# Shaping a nanobody against a ClpS-domain protein

The starting design is a 124-residue nanobody that rests its binding loops (CDRs) and part of its framework against a mostly helical face of the target, an adaptor protein ClpS core domain-containing protein from Saccharomonospora. All structures and outcomes here are computed, with no experiment behind them.

Target sequence: MPERARWHVDLHDDDVNRFPGVAFVLRHVCGLDKQTGVALADEAQRHGIARVASYPTREEAERVVAEIQLLGVRATVSEGTEPRLVVS

Starting design: EVQLLESGGGLVQPGGSLRLSCAASGFIVRNYDHSWVRQAPGKGPEWVSGISDDGDDKYYARSVEGRFTISRDNSKNTLYLQMNSLRAEDTAVYYCAKGGGGKLRRSRDSPIHRGQGTLVTVSS

In silico complex, binder last:
């Protein structure tokens, strides 16, 4: 059974960034469209956290988080059983 | 080879202004999204501003909006950050960052590149 996307990239609420800026970073790193990125930034503000992408391996998820964090947006990796694929 | 060279940093008093430059080589700046990111001593990176390749849209962090302006000069292949009304909390190393290909966005196309940075110190 493939464990296609059990490593998740989670976006955290960030008091220094505006929703369009967060959406720009998510487009930049994850290929998400602007509307999706704004919705995820809003979810993170409202709930403290939002799942923005998922990958089959921890290494892939960690690489993505490192790139998001290099651009100054707060993100972490988590492990879960609910698969979700990042589509560009 | 992709290279980004930041310049224009220095020591400035609160309320002052600086213009940072980011000279790019090995790629055409018009074709990519770009960001300015800063890192204060002992802190993690903080996204400051971005400019997209599609329609030349500009974005700012809440902490700098109204004070900083991102721009680019495609004829000189150079990005700029105009910083006005500077505050002590703006003290940081500022980096210019190149994103992946703007027209066909894919996370696997290339890693984020950034330069060596330029130090901005805001102190009386």
């Amino acid at each position: 059974m493939p464990e296609r996307a059990r490593w998740h990239v989670d976006l955290h609420d960030d008091d220094v960034n505006r929703f369009p800026g967060v959406a720009f970073v998510l487009r930049h790193v994850c290929g998400l469209d602007k509307q999706t990125g704004v919705a995820l930034a809003d979810e993170a503000q409202r709930h403290g956290i939002a799942r923005v992408a998922s990958y089959p391996t921890r290494e892939e998820a960690e690489r993505v988080v490192a790139e998001i964090q290099l651009l100054g947006v707060r993100a972490t990796v988590s492990e879960g059983t609910e698969p979700r694929l990042v589509v560009s | 080879e992709v290279q980004l060279l930041e310049s224009g940093g220095g020591l400035v008093q609160p309320g002052g202004s600086l213009r940072l430059s980011c000279a790019a080589s090995g790629f055409i700046v018009r074709n990519y999204d770009h960001s300015w990111v800063r890192q204060a001593p002992g802190k993690g990176p903080e996204w400051v501003s971005g400019i997209s390749d599609d329609g030349d849209d500009k974005y700012y962090a809440r902490s700098v909006e109204g004070r900083f302006t991102i721009s680019r000069d495609n004829s000189k292949n150079t990005l700029y950050l105009q910083m006005n009304s500077l505050r002590a909390e703006d003290t940081a190393v500022y980096y210019c960052a190149k994103g992946g290909g703007g027209k066909l966005r894919r996370s696997r196309d290339s890693p984020i590149h950034r330069g060596q940075g330029t130090l901005v110190t805001v102190s009386s």

The binder's Asp33, Asp53 and Asp54 form salt bridges with target Arg27. Binder Trp47 lies against target Gly21 and Val25, and binder Tyr59 against target Pro20 and Phe24. The binder's Val37, Pro45, Ile112 and Arg114 gather around target Leu70 and Leu71.

Each variant makes one replacement in the working design, the best binder so far.

## 1. Leucine in place of Ser107

Problem: Does leucine at this CDR3 position compromise predicted binding?

Solution: No, it matches the working design, which keeps serine. Ser107 only grazes target Val29, whereas leucine rests on target Tyr55 and Val64. The extra nonpolar contact brings no evident benefit.

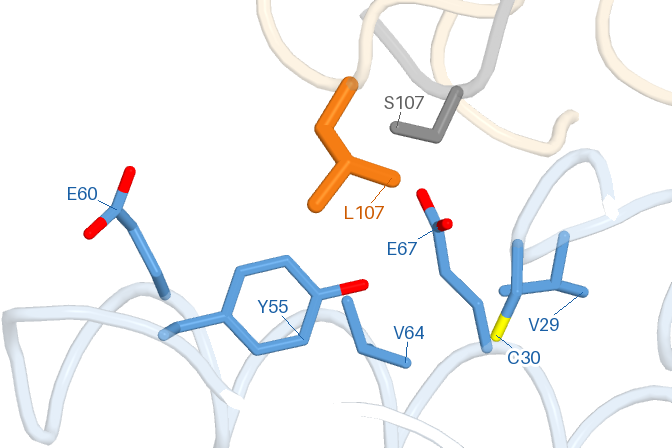
Leucine (orange) in place of Ser107 (gray), with target residues in blue, including Val29, Tyr55 and Val64. Each close-up shows one of several predicted models, with close polar atoms joined by dashes; some don't hold up in repeat predictions, and the text doesn't count them.

## 2. Glycine in place of Asp33

Problem: How is a variant with glycine at this CDR1 position expected to fare?

Solution: It fares better and becomes the working design. Aspartate packs against target Phe24 and His28 and pairs with Arg27, while glycine only skims the rings.

The backbone hydrogen bonds also shift. Target His28 now bonds to binder Gly100 instead of Gly99, binder Ile112 gains a bond to target Glu67, and binder Trp47 loses its bond to target Leu71 while settling against Phe24. Removing the side chain may allow a better fit that outweighs the lost salt bridge.

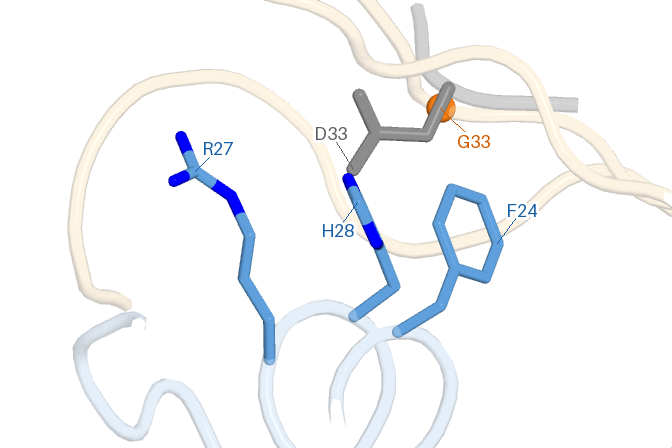
Glycine in place of Asp33, with target Phe24, Arg27 and His28.

## 3. Aspartate in place of Leu104

Problem: True or false: aspartate here in CDR3 costs some predicted binding.

Solution: False; predicted binding is retained, and the working design stands. Leucine touches target Gly31, while aspartate finds no lasting partner, so that contact seems dispensable.

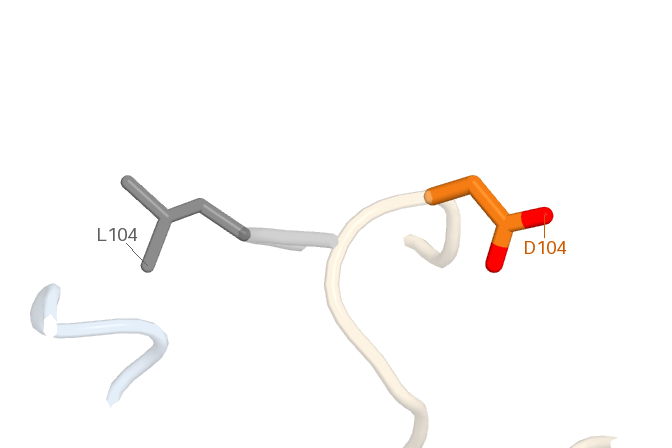
Aspartate in place of Leu104, with the old binder overlaid on the new pose and no target residue near enough to draw.

## 4. Tyrosine in place of Arg105

Problem: Does tyrosine at the next CDR3 position improve modelled binding?

Solution: No, it is roughly neutral, so arginine stays. Arginine brushes target Cys30 and Gly31, and tyrosine makes no steady contact. Elsewhere, binder Ser35 meets target Phe24 and binder Arg108 nears the similarly charged target Arg63, with no clear net effect.

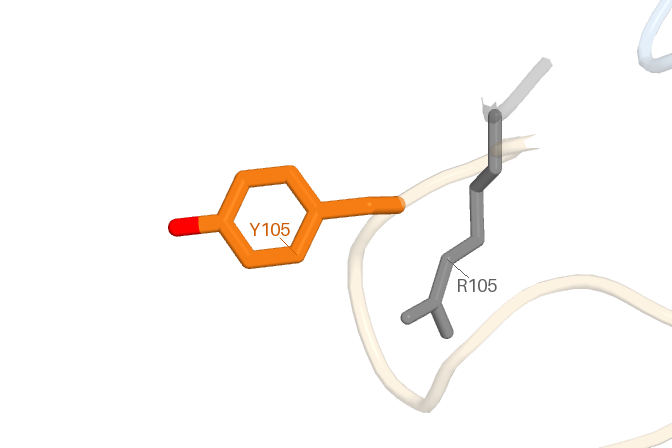
Tyrosine in place of Arg105, with the old binder overlaid on the new pose and no target residue in range.

## 5. Leucine in place of Ile51

Problem: What is the predicted outcome of leucine at this CDR2 position?

Solution: There is no meaningful shift, and isoleucine remains. Both isomers only graze target Phe24, so moving the side chain's branch probably matters little.

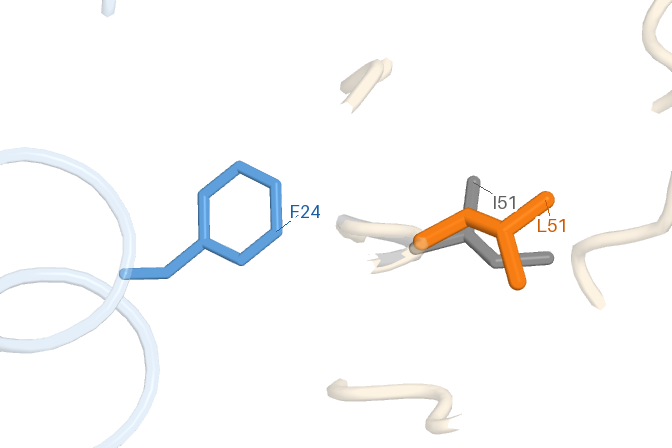
Leucine in place of Ile51, with target Phe24.

## 6. Asparagine in place of Ile112

Problem: Does computed binding survive asparagine at this CDR3 position?

Solution: Yes, intact, though the replacement is not carried forward. Isoleucine packs against target Val29, Glu67 and Leu71 and has a backbone hydrogen bond to Glu67. Polar asparagine keeps only a light touch on Val29 and Glu67. New packing elsewhere, including binder Trp47 on target Leu71, may compensate.

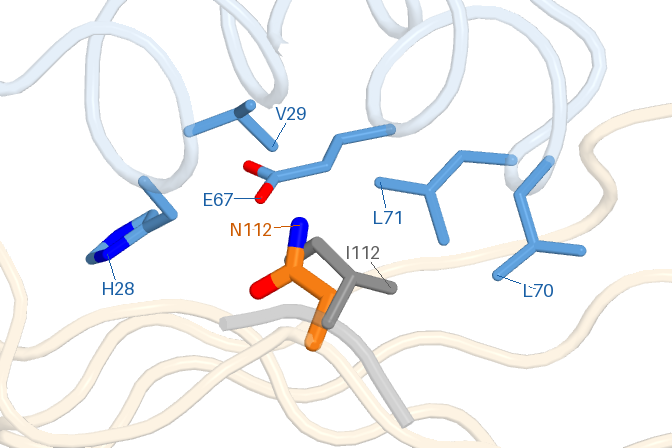
Asparagine in place of Ile112, with target Val29, Glu67, Leu70 and Leu71.

## 7. Glutamate in place of Ser52

Problem: Does glutamate here in CDR2 compromise predicted binding?

Solution: No, it is an improvement and joins the working design. Serine scarcely reaches target Phe24 and His28. Glutamate lies against Phe24, forms a salt bridge with target Arg27 and hydrogen-bonds to His28. Its length and charge appear to suit a site where an aromatic ring adjoins polar partners.

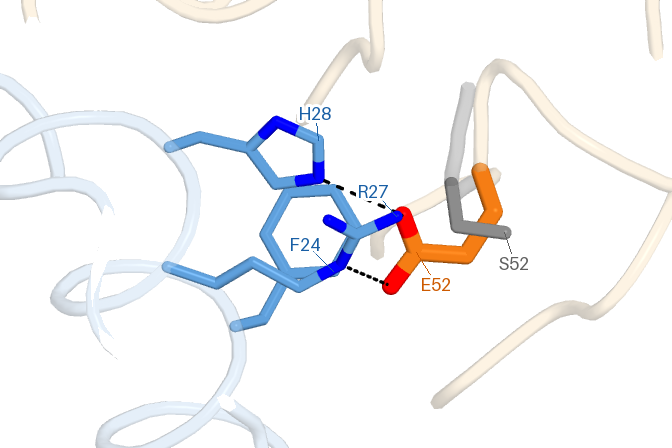
Glutamate in place of Ser52, with target Phe24, Arg27 and His28.

## 8. Arginine in place of Pro111

Problem: How does arginine at this CDR3 position fare in the predictions?

Solution: It fares about equally, and proline stays. Proline lightly touches target Glu67, while arginine sits near target Arg63. Like charges repel, but solvent may screen them here.

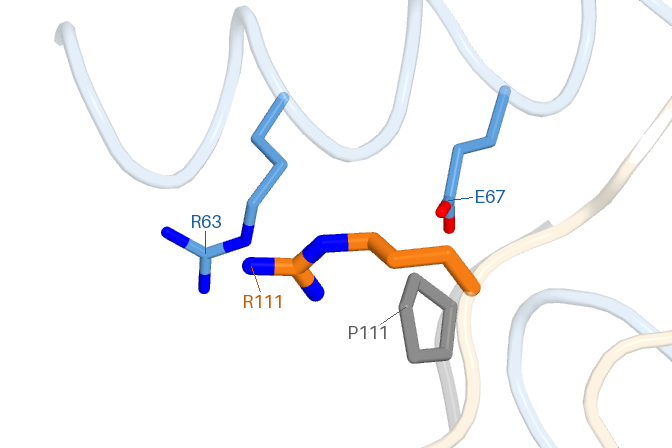
Arginine in place of Pro111, with target Arg63 and Glu67.

## 9. Tyrosine in place of Ile112

Problem: True or false: tyrosine here costs some predicted binding.

Solution: True, predicted binding drops, so isoleucine is kept. Tyrosine packs against target Glu67, Leu70 and Leu71, but lacks isoleucine's contact with target Val29 and its backbone bond to Glu67. Binder Arg114 also leaves target Leu70. The ring may be too bulky for this spot.

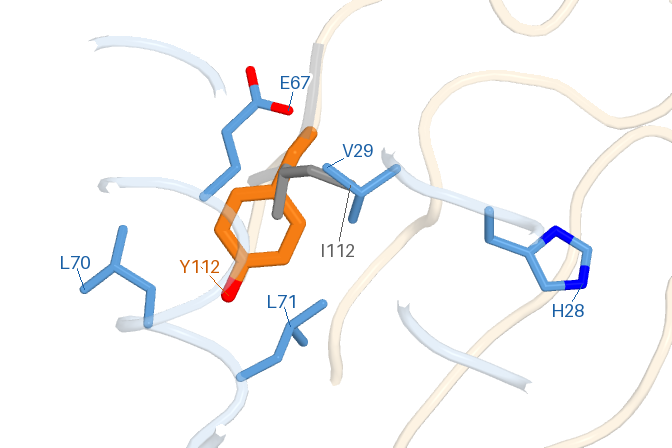
Tyrosine in place of Ile112, with target Val29, Glu67, Leu70 and Leu71.

## 10. Threonine in place of Gly50

Problem: Does threonine at this CDR2 position improve modelled binding?

Solution: No, it makes modelled binding far worse, and glycine stays. Glycine hardly touches target Phe24. Threonine presses against that ring, and the binder's Trp47 and Tyr59 both lose their packing on it. Glycine probably leaves the space that lets Phe24 nestle among these aromatic side chains.

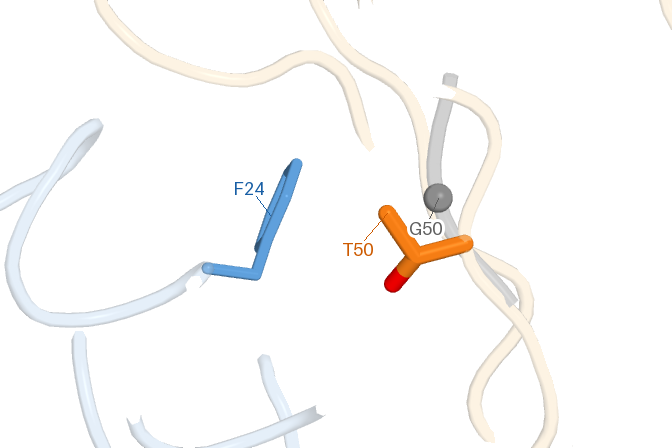
Threonine in place of Gly50, with target Phe24.

## 11. Leucine in place of Arg108

Problem: What is the computed outcome of leucine here in CDR3?

Solution: Nothing shifts appreciably, and the working design stands. Arginine skims target Val29 and leucine skims target Arg63, so neither seems to contribute much.

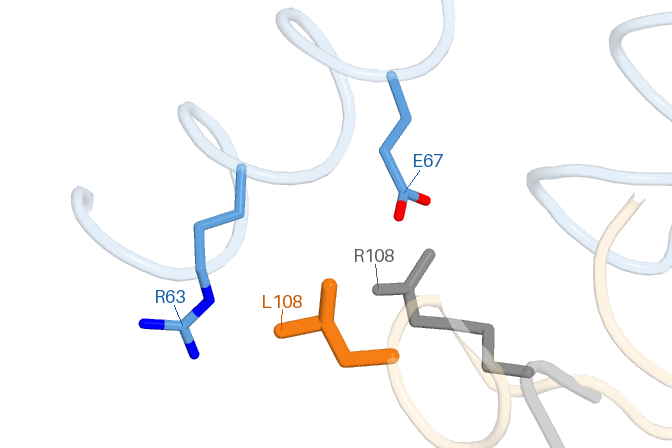
Leucine in place of Arg108, with target Arg63 and Glu67 and the old binder overlaid on the new pose.

## 12. Glutamate in place of Pro111

Problem: Does predicted binding survive glutamate at this position?

Solution: Yes, essentially unchanged, and proline is retained. Like proline, glutamate only brushes target Glu67, perhaps too lightly for their shared negative charge to matter.

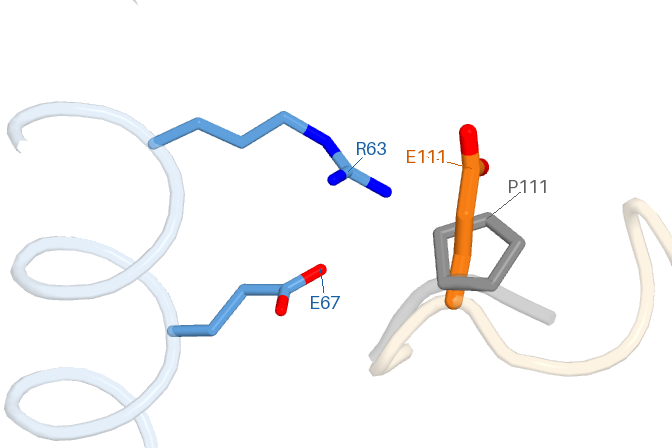
Glutamate in place of Pro111, with target Arg63 and Glu67.

## 13. Valine in place of Ile112

Problem: Does valine here compromise modelled binding?

Solution: No, it is an improvement, and the working design adopts it. Valine keeps the backbone bond to target Glu67 and the packing against Glu67 and Leu71, while trading target Val29 for Leu70. Branched and nonpolar like isoleucine but a carbon smaller, it may fit more comfortably against these leucines.

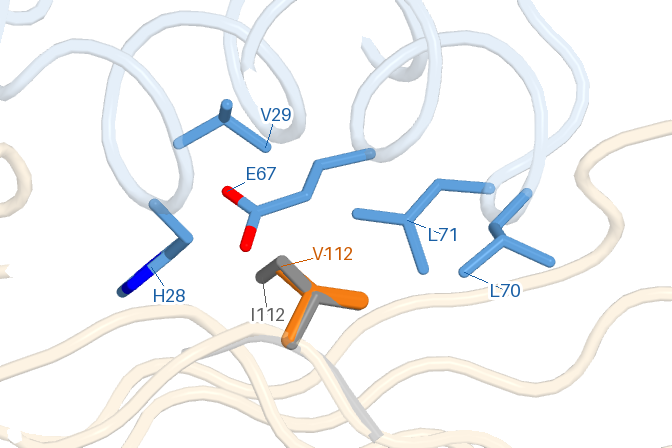
Valine in place of Ile112, with target Val29, Glu67, Leu70 and Leu71.

## 14. Arginine in place of Pro111, beside Val112

Problem: How is arginine expected to fare now that its neighbour is valine?

Solution: It again fares about equally and is set aside. Where proline grazes target Glu67, arginine lies against target Arg63 despite their like charges. Binder Arg105 is also no longer close to target Arg27, without evident gain.

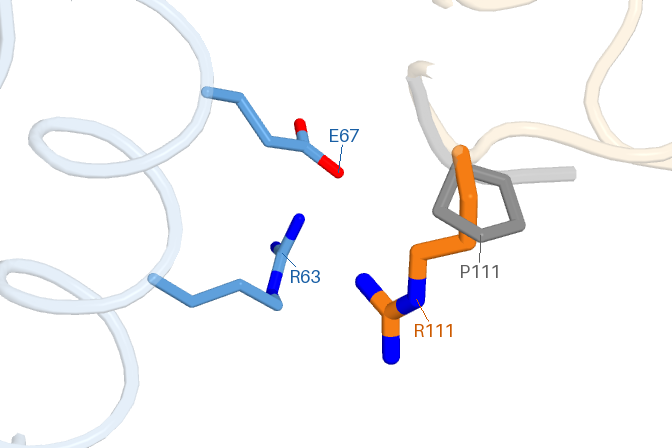
Arginine in place of Pro111, with target Arg63 and Glu67.

## 15. Serine in place of Gly101

Problem: True or false: serine at this CDR3 position costs some computed binding.

Solution: False; computed binding holds, and glycine remains. Neither residue steadily touches the target, and a new contact between binder Trp47 and target Gly72 makes no apparent difference.

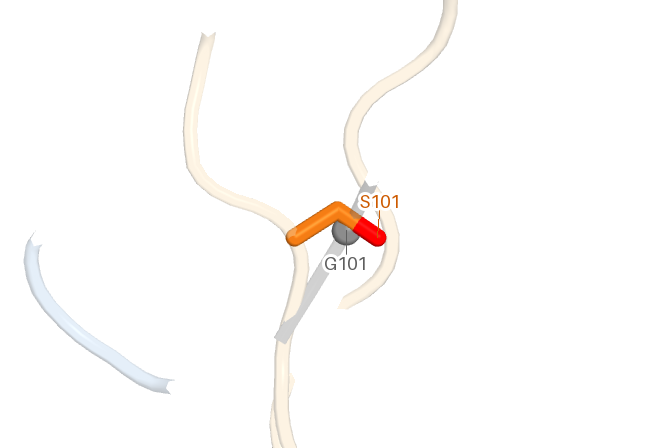
Serine in place of Gly101, with no target residue near enough to draw.

## 16. Asparagine in place of Ser110

Problem: Does asparagine here in CDR3 improve predicted binding?

Solution: No, it is roughly neutral, so serine stays. Neither side chain has a lasting target partner. Binder Arg105 again parts from target Arg27, and again no benefit shows.

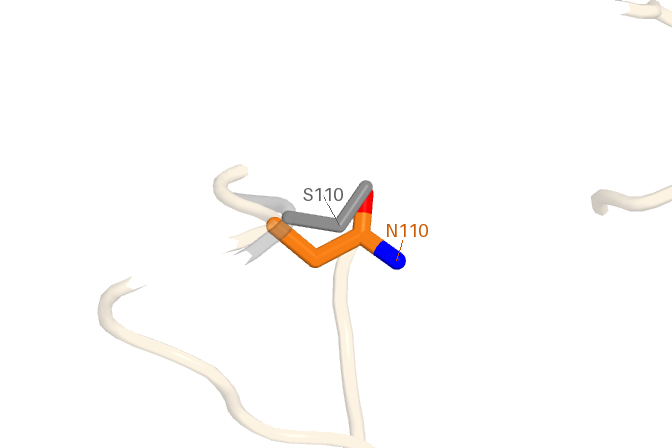
Asparagine in place of Ser110, with no target residue in range.

## 17. Leucine in place of Glu52

Problem: What is the predicted binding outcome of leucine at this CDR2 position?

Solution: It is a large reduction, and glutamate is kept. Leucine packs against target Phe24 and His28 but cannot supply the salt bridge to Arg27 or the hydrogen bond to His28. Binder Trp47 also loses target Val25, and binder Tyr59 loses target Phe24. Together with the serine result, this suggests that glutamate's advantage depends on its charged tip.

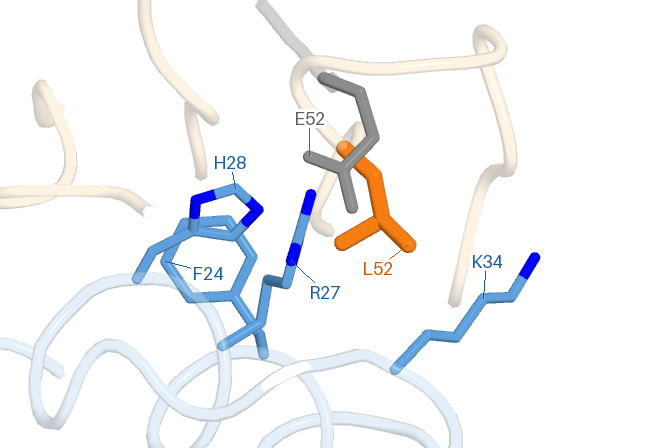
Leucine in place of Glu52, with target Phe24, Arg27, His28 and Lys34.

## The final design and what the target wants

The best design is variant 13, with glycine in place of Asp33, glutamate in place of Ser52 and valine in place of Ile112. It is predicted to bind far better than the starting design, and its interface is modelled with confidence.

Final design: EVQLLESGGGLVQPGGSLRLSCAASGFIVRNYGHSWVRQAPGKGPEWVSGIEDDGDDKYYARSVEGRFTISRDNSKNTLYLQMNSLRAEDTAVYYCAKGGGGKLRRSRDSPVHRGQGTLVTVSS

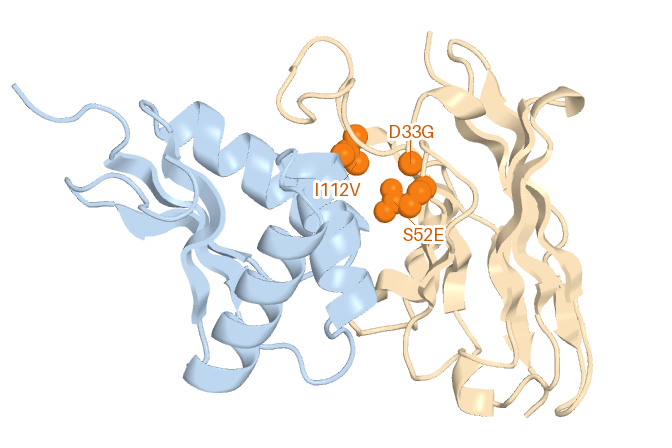
The final complex, with the target pale blue, the binder pale orange and the side chains that differ from the start as orange spheres.

Around target Phe24, Arg27 and His28, the predictions favor a long acidic side chain at binder position 52 and glycine at positions 33 and 50. The binder's Trp47 and Tyr59 supply aromatic packing on Phe24, and its Asp53 and Asp54 pair with Arg27, although no variant tests these residues directly.

At target Glu67, Leu70 and Leu71, the predictions favor a compact nonpolar residue at binder position 112, with its backbone hydrogen bond preserved. The binder's framework residues Val37 and Arg114 complete this patch.

The predictions argue against adding bulk at binder position 50, placing a large ring at 112, or exchanging the acid at 52 for a nonpolar side chain. The replacements tried at position 51 and elsewhere in CDR3 make little predicted difference, even when they add contacts.